The site on this target, a protein from Sphingobacteriaceae annotated as a viral A-type inclusion protein, posed a mixed chemical problem. Aromatic and aliphatic side chains lay among charged and polar groups, across helices and a loop, so a binder had to cover greasy surface without stranding the polar atoms beside it.

The target sequence was MKKTALLALLAGILYSCSGNSSQETGADTAQTQDEAKQLFSRVIAVHDEVMTYERMILENRAKLDSIAKLDLPSPVKDSAILLSKNLTVAENAMSDWMHKFEPDYSAKSKGEAIKYLTAEESKIKKVDTLTKNAIRASWEFYTKYKK

The starting design, a helical minibinder of 63 residues, was NDFMEEIRKFAEKSKNPVLKELLEIYEELAEEAKKSGGDSEQLIFKMFWLLYLILRIIKKKKQ

Modelled complex:
Amino acid sequence: MKKTALLALLAGILYSCSGNSSQETGADTAQTQDEAKQLFSRVIAVHDEVMTYERMILENRAKLDSIAKLDLPSPVKDSAILLSKNLTVAENAMSDWMHKFEPDYSAKSKGEAIKYLTAEESKIKKVDTLTKNAIRASWEFYTKYKK
Amino acid sequence: NDFMEEIRKFAEKSKNPVLKELLEIYEELAEEAKKSGGDSEQLIFKMFWLLYLILRIIKKKKQ
């Protein structure tokens, strides 16, 4: 994790049968299956996007920890500590989601699979927003006090 | 590799569509990682997470 492993952002294999025309009979059942499959693909895609931020979390946290050690006014150092903590909170939220996510939606009824995956999409999108906000705030702070 | 072949056989025998899809994604990423010389951190992390998900499905099915 320490080297220059540059990752393409386009990660996430979007599995989508729904990009094609639907089949005929059994459409109710087939349509519900396609919906869960599309939700699953979207959940994975958001997860993959959040993963692209891991290096930035590590780098920004290291920079903030360095600022916290400088001879600076206490309010500035307290802000660096808080921002570093917020990056850790975002990282932990991602880890927690990854551990709790139940991937086998075929083990659920169709309605339960859709409900579950819809809720999980919402959760991982919140992790995405939390992560982006923590990175942005830490970067804005760093550029202000390292110049 | 014998480990991954056992997983593949279990997936075919179970006829679980999610397990099959996860395994296909895993194997596609493994091929991409070979092309990059194994230096793609994000691909490696995703493969570990996918394998974790696969193993959780298998564990539940054996219960």

All structures and binding outcomes here were predicted, and none rested on a measurement. Each round was made on the template, meaning the best design up to that point.

The first round put arginine in place of the binder's Lys46, a third-helix residue that lay against the target's Asp48 and Met51 and formed a salt bridge with Asp48. With arginine in place, predicted binding was stronger than for the starting design, and the variant became the template. The binder shifted, but Arg46 kept the same partners. Its broad guanidinium group may have paired with the carboxylate better than the lysine amine had.

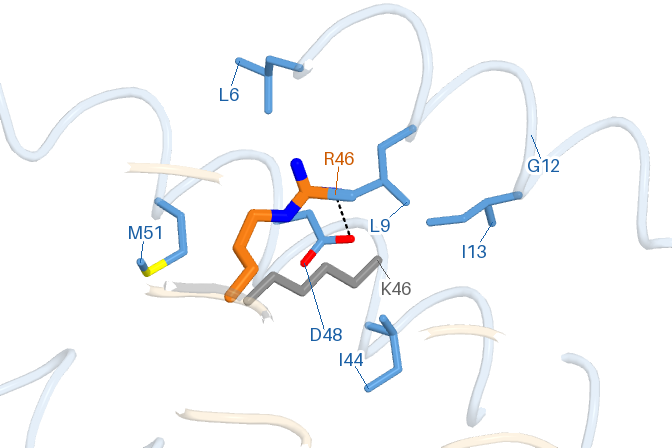
Arginine in place of Lys46 near the target's Asp48 and Met51, with the old side chain gray, the new one orange and target residues blue. Only one of the repeated predictions is pictured each time, with dashes for its possible hydrogen bonds; the discussion ignores those that don't recur across predictions.

Next came asparagine in place of the binder's Glu32, on the second helix, which had no consistent contact with the target. Where this edit was made, computed affinity was preserved, and the template stood. The pose moved, but Asn32 found no partner either, so the lost charge probably mattered little.

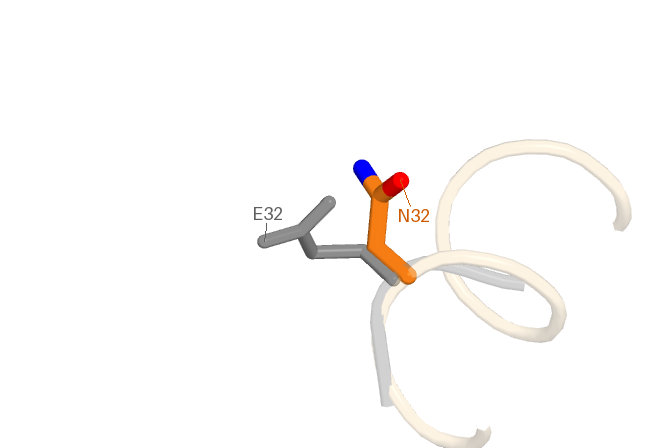
Asparagine in place of Glu32, with the old binder laid onto the new pose and no target residue close enough to draw.

The third round combined alanine in place of Arg46 with arginine in place of Ile57. The binder's Arg46 had paired with the target's Asp48, while Ile57 had rested on Pro103 and Asp104 in the target's loop. The variant's predicted engagement faded sharply, and it was dropped. No reliable pose emerged. Losing the salt bridge and putting a charge against proline were both plausible causes, but they could not be separated.

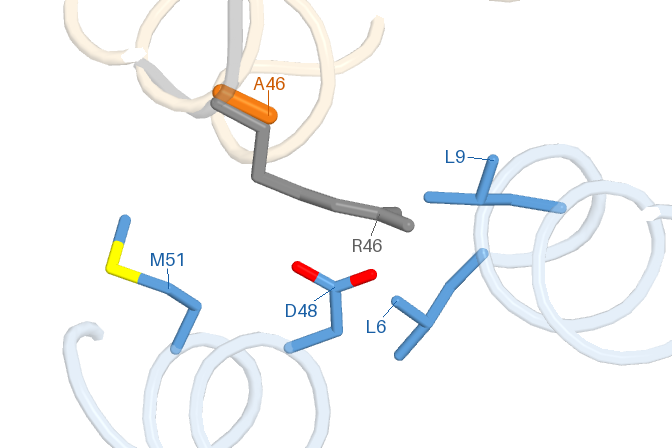
Alanine in place of Arg46 near the target's Asp48 and Met51, with the variant laid onto the earlier design's pose.

Lysine in place of Gln42 was then tried with phenylalanine in place of Trp49, both on the binder's third helix. Gln42 had touched the target's Thr52. Trp49 had nestled among the target's Ile44, His47, Trp97, Met98 and Phe101, and hydrogen-bonded to the Met98 backbone. Relative to the template, the pair made the modelled interaction weaker and was not kept. In a shifted pose, Lys42 only grazed Asp48, and Phe49 lost both Phe101 and the hydrogen bond, although the binder's Tyr52 and Arg56 picked up bonds to that backbone. A smaller ring without the indole NH probably suited the pocket less well, though the lysine may have shared the blame.

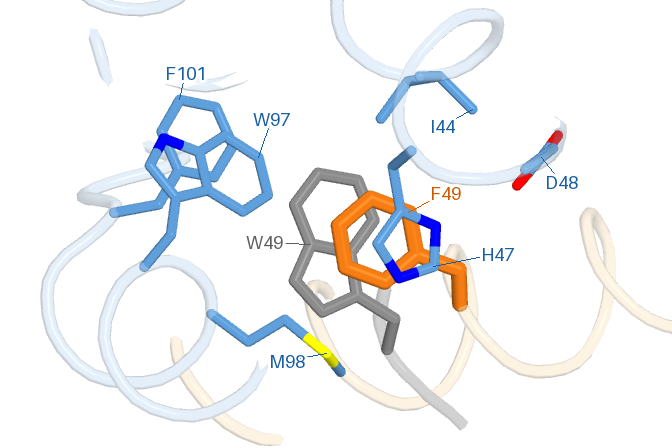
Phenylalanine in place of Trp49 among the target's Ile44, His47, Trp97, Met98 and Phe101.

The fifth round set valine in place of the binder's Trp49, the occupant of that pocket, and glutamine in place of its Tyr52, which had leaned on and hydrogen-bonded to the target's His99. In the presence of these edits, predicted binding appeared greatly diminished, and the template was retained. The variant had no dependable pose to inspect. Valine was likely too small for the space an indole had filled, but the glutamine's part remained unknown.

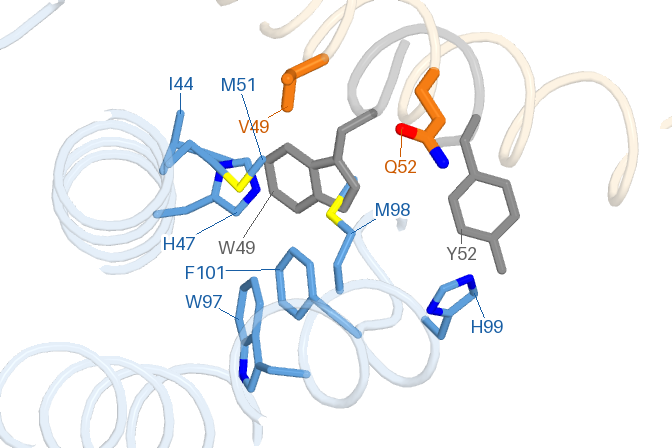
Valine in place of Trp49 and glutamine in place of Tyr52, near the target's Ile44, Trp97, Met98, His99 and Phe101.

On the binder's second helix, glutamine in place of Glu21 was paired with methionine in place of Ile25. Glu21 had lain against the target's Phe40, and Ile25 had made no lasting contact. With both in place, binding was predicted to be stronger, and this variant became the template. The pose shifted, and Gln21 packed against the target's Lys37 and Phe40 while hydrogen-bonding to the Lys37 backbone and to Ser41. Met25 reached Ser41 and Ile44, and the binder's Tyr52 lost its bond to the His99 backbone. An amide can donate to a backbone carbonyl where a carboxylate cannot, and methionine reaches farther than isoleucine, so either edit or both could have helped.

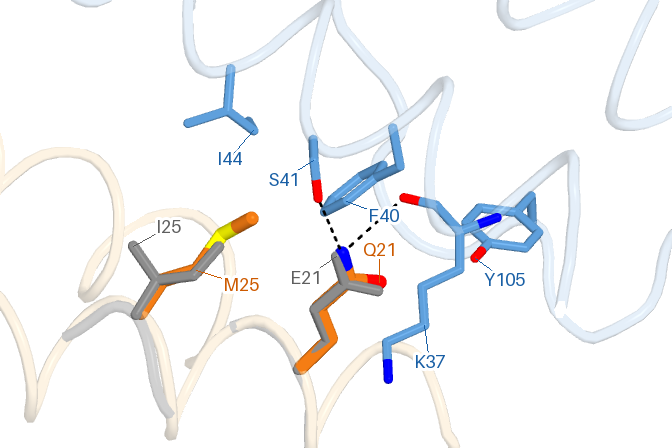
Glutamine in place of Glu21 and methionine in place of Ile25 near the target's Lys37, Phe40, Ser41 and Ile44, with the old binder laid onto the new pose.

The seventh round placed isoleucine in place of the binder's Leu22, which sat against the target's Phe40. Where this edit was made, modelled affinity held level, and leucine stayed. Ile22 still met Phe40, although the pose moved and the binder's Val18 lost touch with Asp104. Either aliphatic shape seemed able to cover the ring.

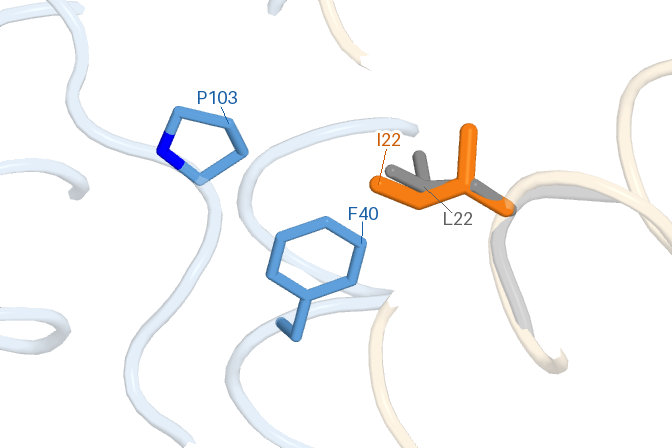
Isoleucine in place of Leu22 beside the target's Phe40 and Pro103.

Phenylalanine in place of the binder's Gln21 followed, at the position that had bonded to the target's Ser41 and Lys37 backbone. This variant's engagement was predicted to fade, and it was set aside. Phe21 still lay on Lys37 and Phe40 but made neither hydrogen bond, and in the altered pose the binder's Met25 left Ser41. Nonpolar contact alone apparently could not replace the polar ones.

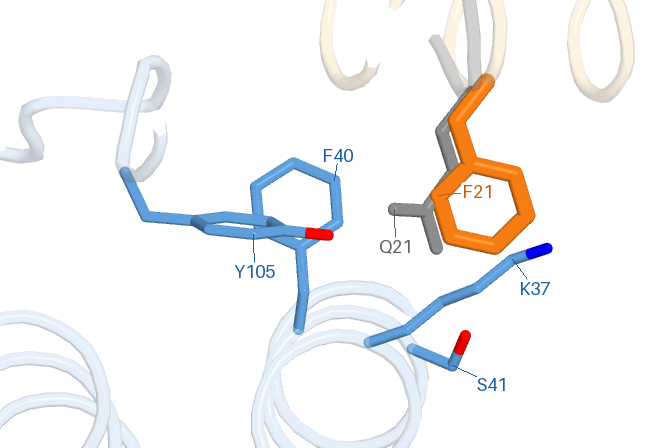
Phenylalanine in place of Gln21 near the target's Lys37, Phe40, Ser41 and Tyr105.

The ninth round used tyrosine in place of the same hydrogen-bonding Gln21, plus isoleucine in place of the binder's Phe48, which had touched Leu9 near the target's N terminus. Relative to the template, the edits made the computed interaction neither stronger nor weaker, and neither was kept. The pose shifted, Ile48 had no regular partner, and Met25 again left Ser41. Tyr21, however, packed on Lys37 and Phe40 and hydrogen-bonded to Ser41. Its hydroxyl may have supplied what phenylalanine lacked, though the second edit blurred the comparison.

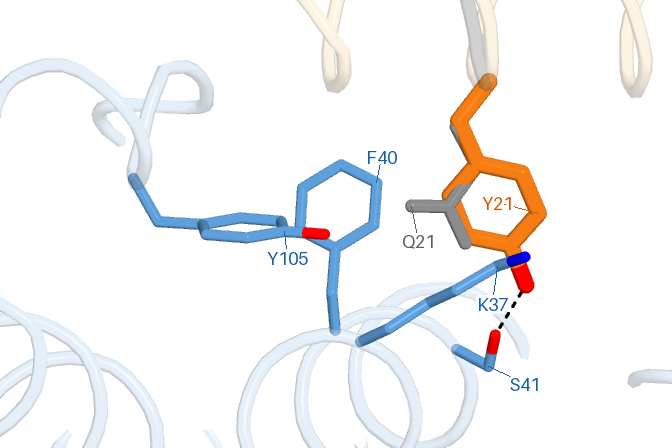
Tyrosine in place of Gln21 near the target's Lys37, Phe40 and Ser41, with the old binder laid onto the new pose.

Valine in place of Leu53 came with isoleucine in place of Leu55, both on the binder's third helix. Leu53 had covered the target's Phe101 and Pro103, whereas Leu55 had no steady partner. In their presence, predicted binding appeared diminished, and the template was unchanged. Val53 reached only Pro103, Ile55 remained uninvolved, and the binder's Phe45 lost the target's Met51. The shorter reach at position 53 was the likelier cause, though two new β-branched residues might also have strained the helix.

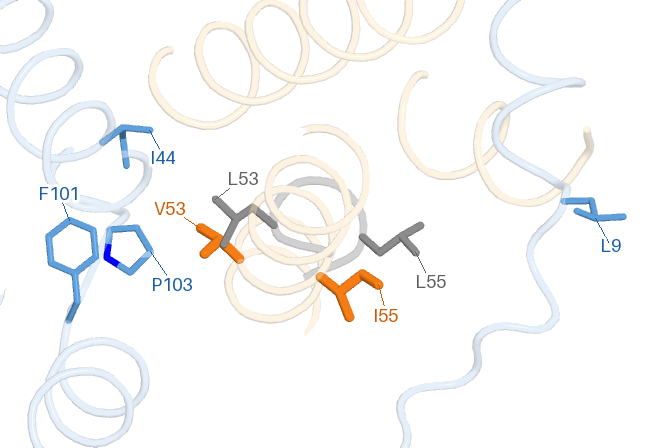
Valine in place of Leu53 and isoleucine in place of Leu55, with the target's Leu9, Ile44, Phe101 and Pro103.

The eleventh round introduced tryptophan in place of both the binder's Gln21, with its bonds to the target's Lys37 and Ser41, and its noncontacting Leu55. With these in place, modelled binding was weaker, and the variant was discarded. Trp21 spread over Lys37, Phe40 and Ser41 without hydrogen-bonding, while Trp55 found no partner. As the pose moved, Met25 lost Ser41 and Tyr52 regained the His99 backbone. Though not isolated here, Trp21 fitted the idea that this position needed a hydrogen bond to Ser41 more than bulk.

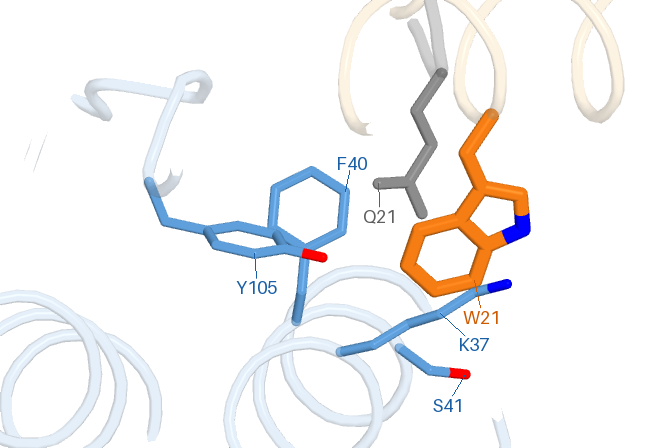
Tryptophan in place of Gln21 near the target's Lys37, Phe40, Ser41 and Tyr105.

Isoleucine in place of Arg8 was then joined by methionine in place of Asn16. Arg8, on the binder's first helix, had bonded to the backbone of the target's Ser16, and Asn16, in the following loop, to the target's Asp104. Where these edits were made, predicted affinity was preserved, and the template stood. Ile8 made no stable contact, Met16 merely brushed Asp104 and Ser106, and the binder's Lys60 lost a salt bridge to Glu102. Other contacts with Ser106 went too, so the contacts did not explain the unchanged outcome.

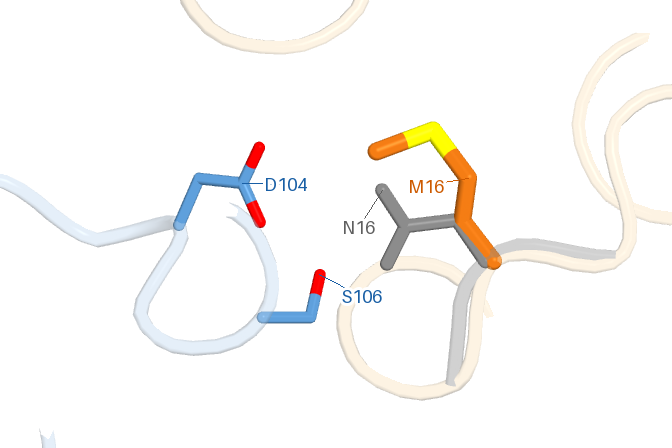
Methionine in place of Asn16 near the target's Asp104 and Ser106, with the old binder laid onto the new pose.

The thirteenth round tested leucine in place of the binder's Arg46, the salt-bridge partner of the target's Asp48. The variant's computed engagement fell steeply, and arginine was retained. The binder shifted, with Leu46 now on the target's Leu10 and the second helix touching Leu9, Ile13 and Leu14. This single edit suggested that the charge pair helped hold the binder in position, and that new contacts with the greasy N-terminal stretch were no substitute.

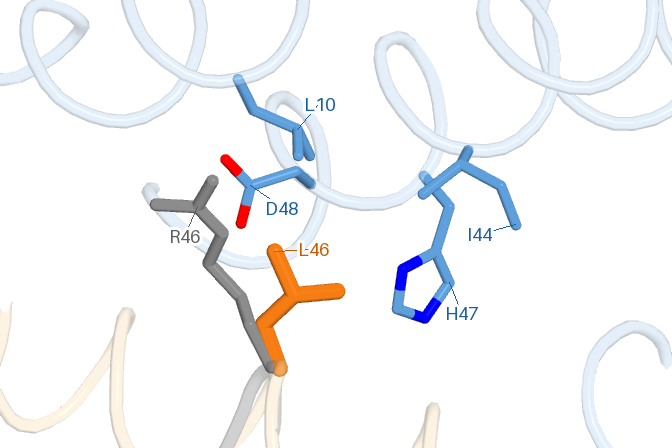
Leucine in place of Arg46 with the target's Leu10, Ile44, His47 and Asp48, the old binder laid onto the new pose.

Histidine in place of the binder's Asn16 was combined with glycine in place of its Tyr52. Asn16 had hydrogen-bonded to the target's Asp104, and Tyr52 by now only skimmed Met98 and His99. Relative to the template, the pair made the predicted interaction stronger, and both edits were carried forward. His16 kept the Asp104 bond and Gly52 had no steady contact, while the binder's Pro17 left Ser106 and salt bridges from its Arg56 and Lys61 disappeared. The contacts did not account for the gain. Imidazole may have suited the carboxylate, or removing a poorly engaged ring may have eased the fit.

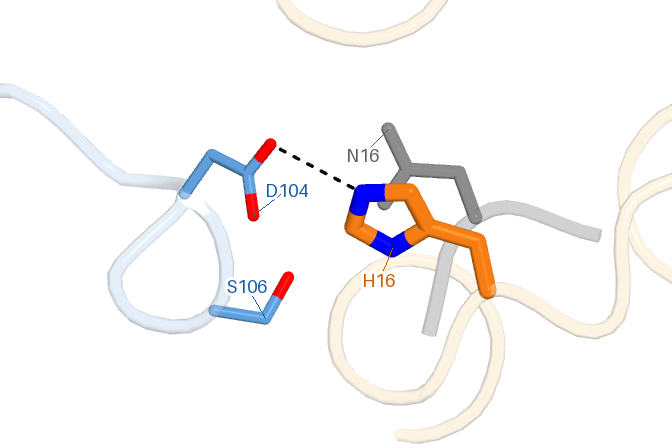
Histidine in place of Asn16 near the target's Asp104 and Ser106.

The fifteenth round put aspartate in place of the binder's Phe45, which had rested on the target's Met51. In its presence, modelled binding appeared unaffected, and the edit was not adopted. In a shifted pose, Asp45 still touched Met51 but sat near the like charge of the target's Glu54. The ring evidently added little, and the position may have been exposed enough for water to screen the repulsion.

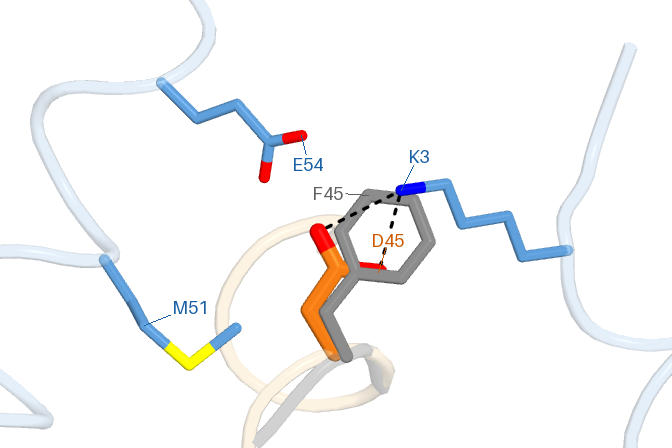
Aspartate in place of Phe45 near the target's Lys3, Met51 and Glu54, with the old binder laid onto the new pose.

Aspartate in place of Phe45, the neighbour of the target's Met51, was tried again with methionine in place of the binder's Ile54, which had no regular contact. With both in place, predicted binding was about the same, and the template stayed. Asp45 again lay near Glu54, neither it nor Arg46 packed on Met51, and Met54 found no partner. Covering Met51 thus seemed to be of secondary importance.

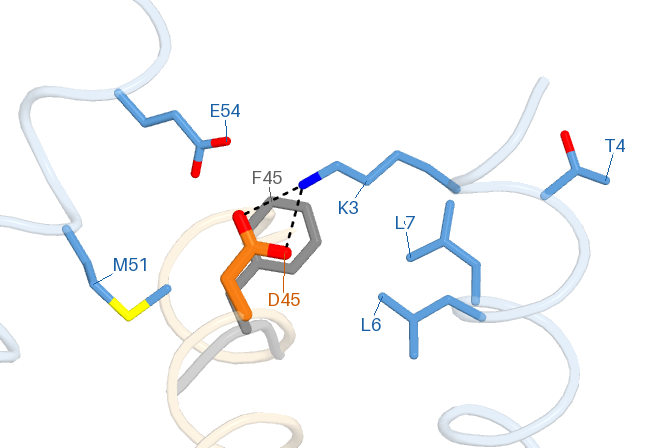
Aspartate in place of Phe45 near the target's Met51, Glu54 and N-terminal residues including Lys3.

The seventeenth round set lysine in place of the binder's Arg56, which had hydrogen-bonded to the backbone of the target's Phe101. Where this edit was made, computed affinity held steady, and arginine remained. Lys56 bonded to the backbones of His99 and Phe101 and lay against Pro103. Either long, positive donor appeared to satisfy the carbonyls there.

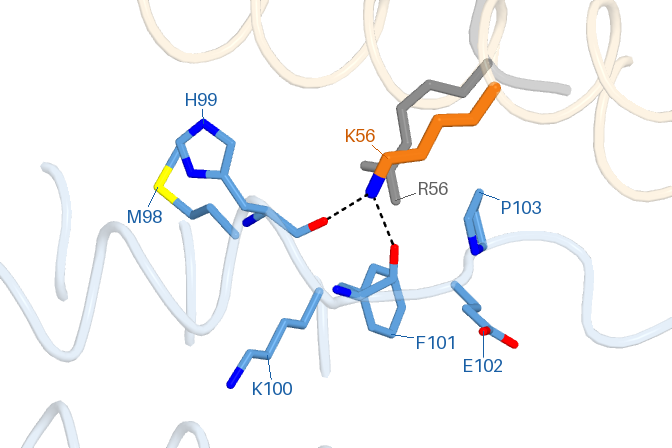
Lysine in place of Arg56 near the target's His99, Phe101 and Pro103.

The best design overall came from the fourteenth round and carried His16, Gln21, Met25, Arg46 and Gly52. It was predicted to bind far better than the starting design, with a confidently modelled interface.

Its sequence was NDFMEEIRKFAEKSKHPVLKQLLEMYEELAEEAKKSGGDSEQLIFRMFWLLGLILRIIKKKKQ

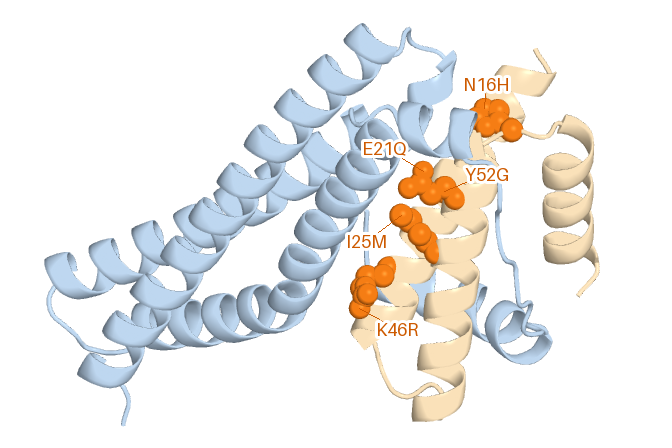
The final complex, with the target pale blue, the binder pale orange and side chains that differ from the start as orange spheres.

The predictions favored a binder with a nonpolar center held between polar anchors. On its third helix, they favored arginine at 46 against the target's Asp48, tryptophan at 49 in the pocket of Ile44, His47, Trp97, Met98 and Phe101, and leucine at 53 across Phe101 and Pro103, although the last two were only changed alongside other edits. Arginine or lysine served at 56, facing the loop backbone. On the second helix, they favored a side chain at 21 that hydrogen-bonded to the target's Ser41, as glutamine did, along with methionine at 25 reaching Ile44 and leucine or isoleucine at 22 on Phe40. Histidine at 16, beside the target's Asp104, and glycine at 52 were favored as a pair, while binder positions 32 and 45 tolerated the changes tried. The predictions argued against removing the positive charge at 46, shrinking the side chains at 49 or 53, and placing a ring at 21 that made no hydrogen bond.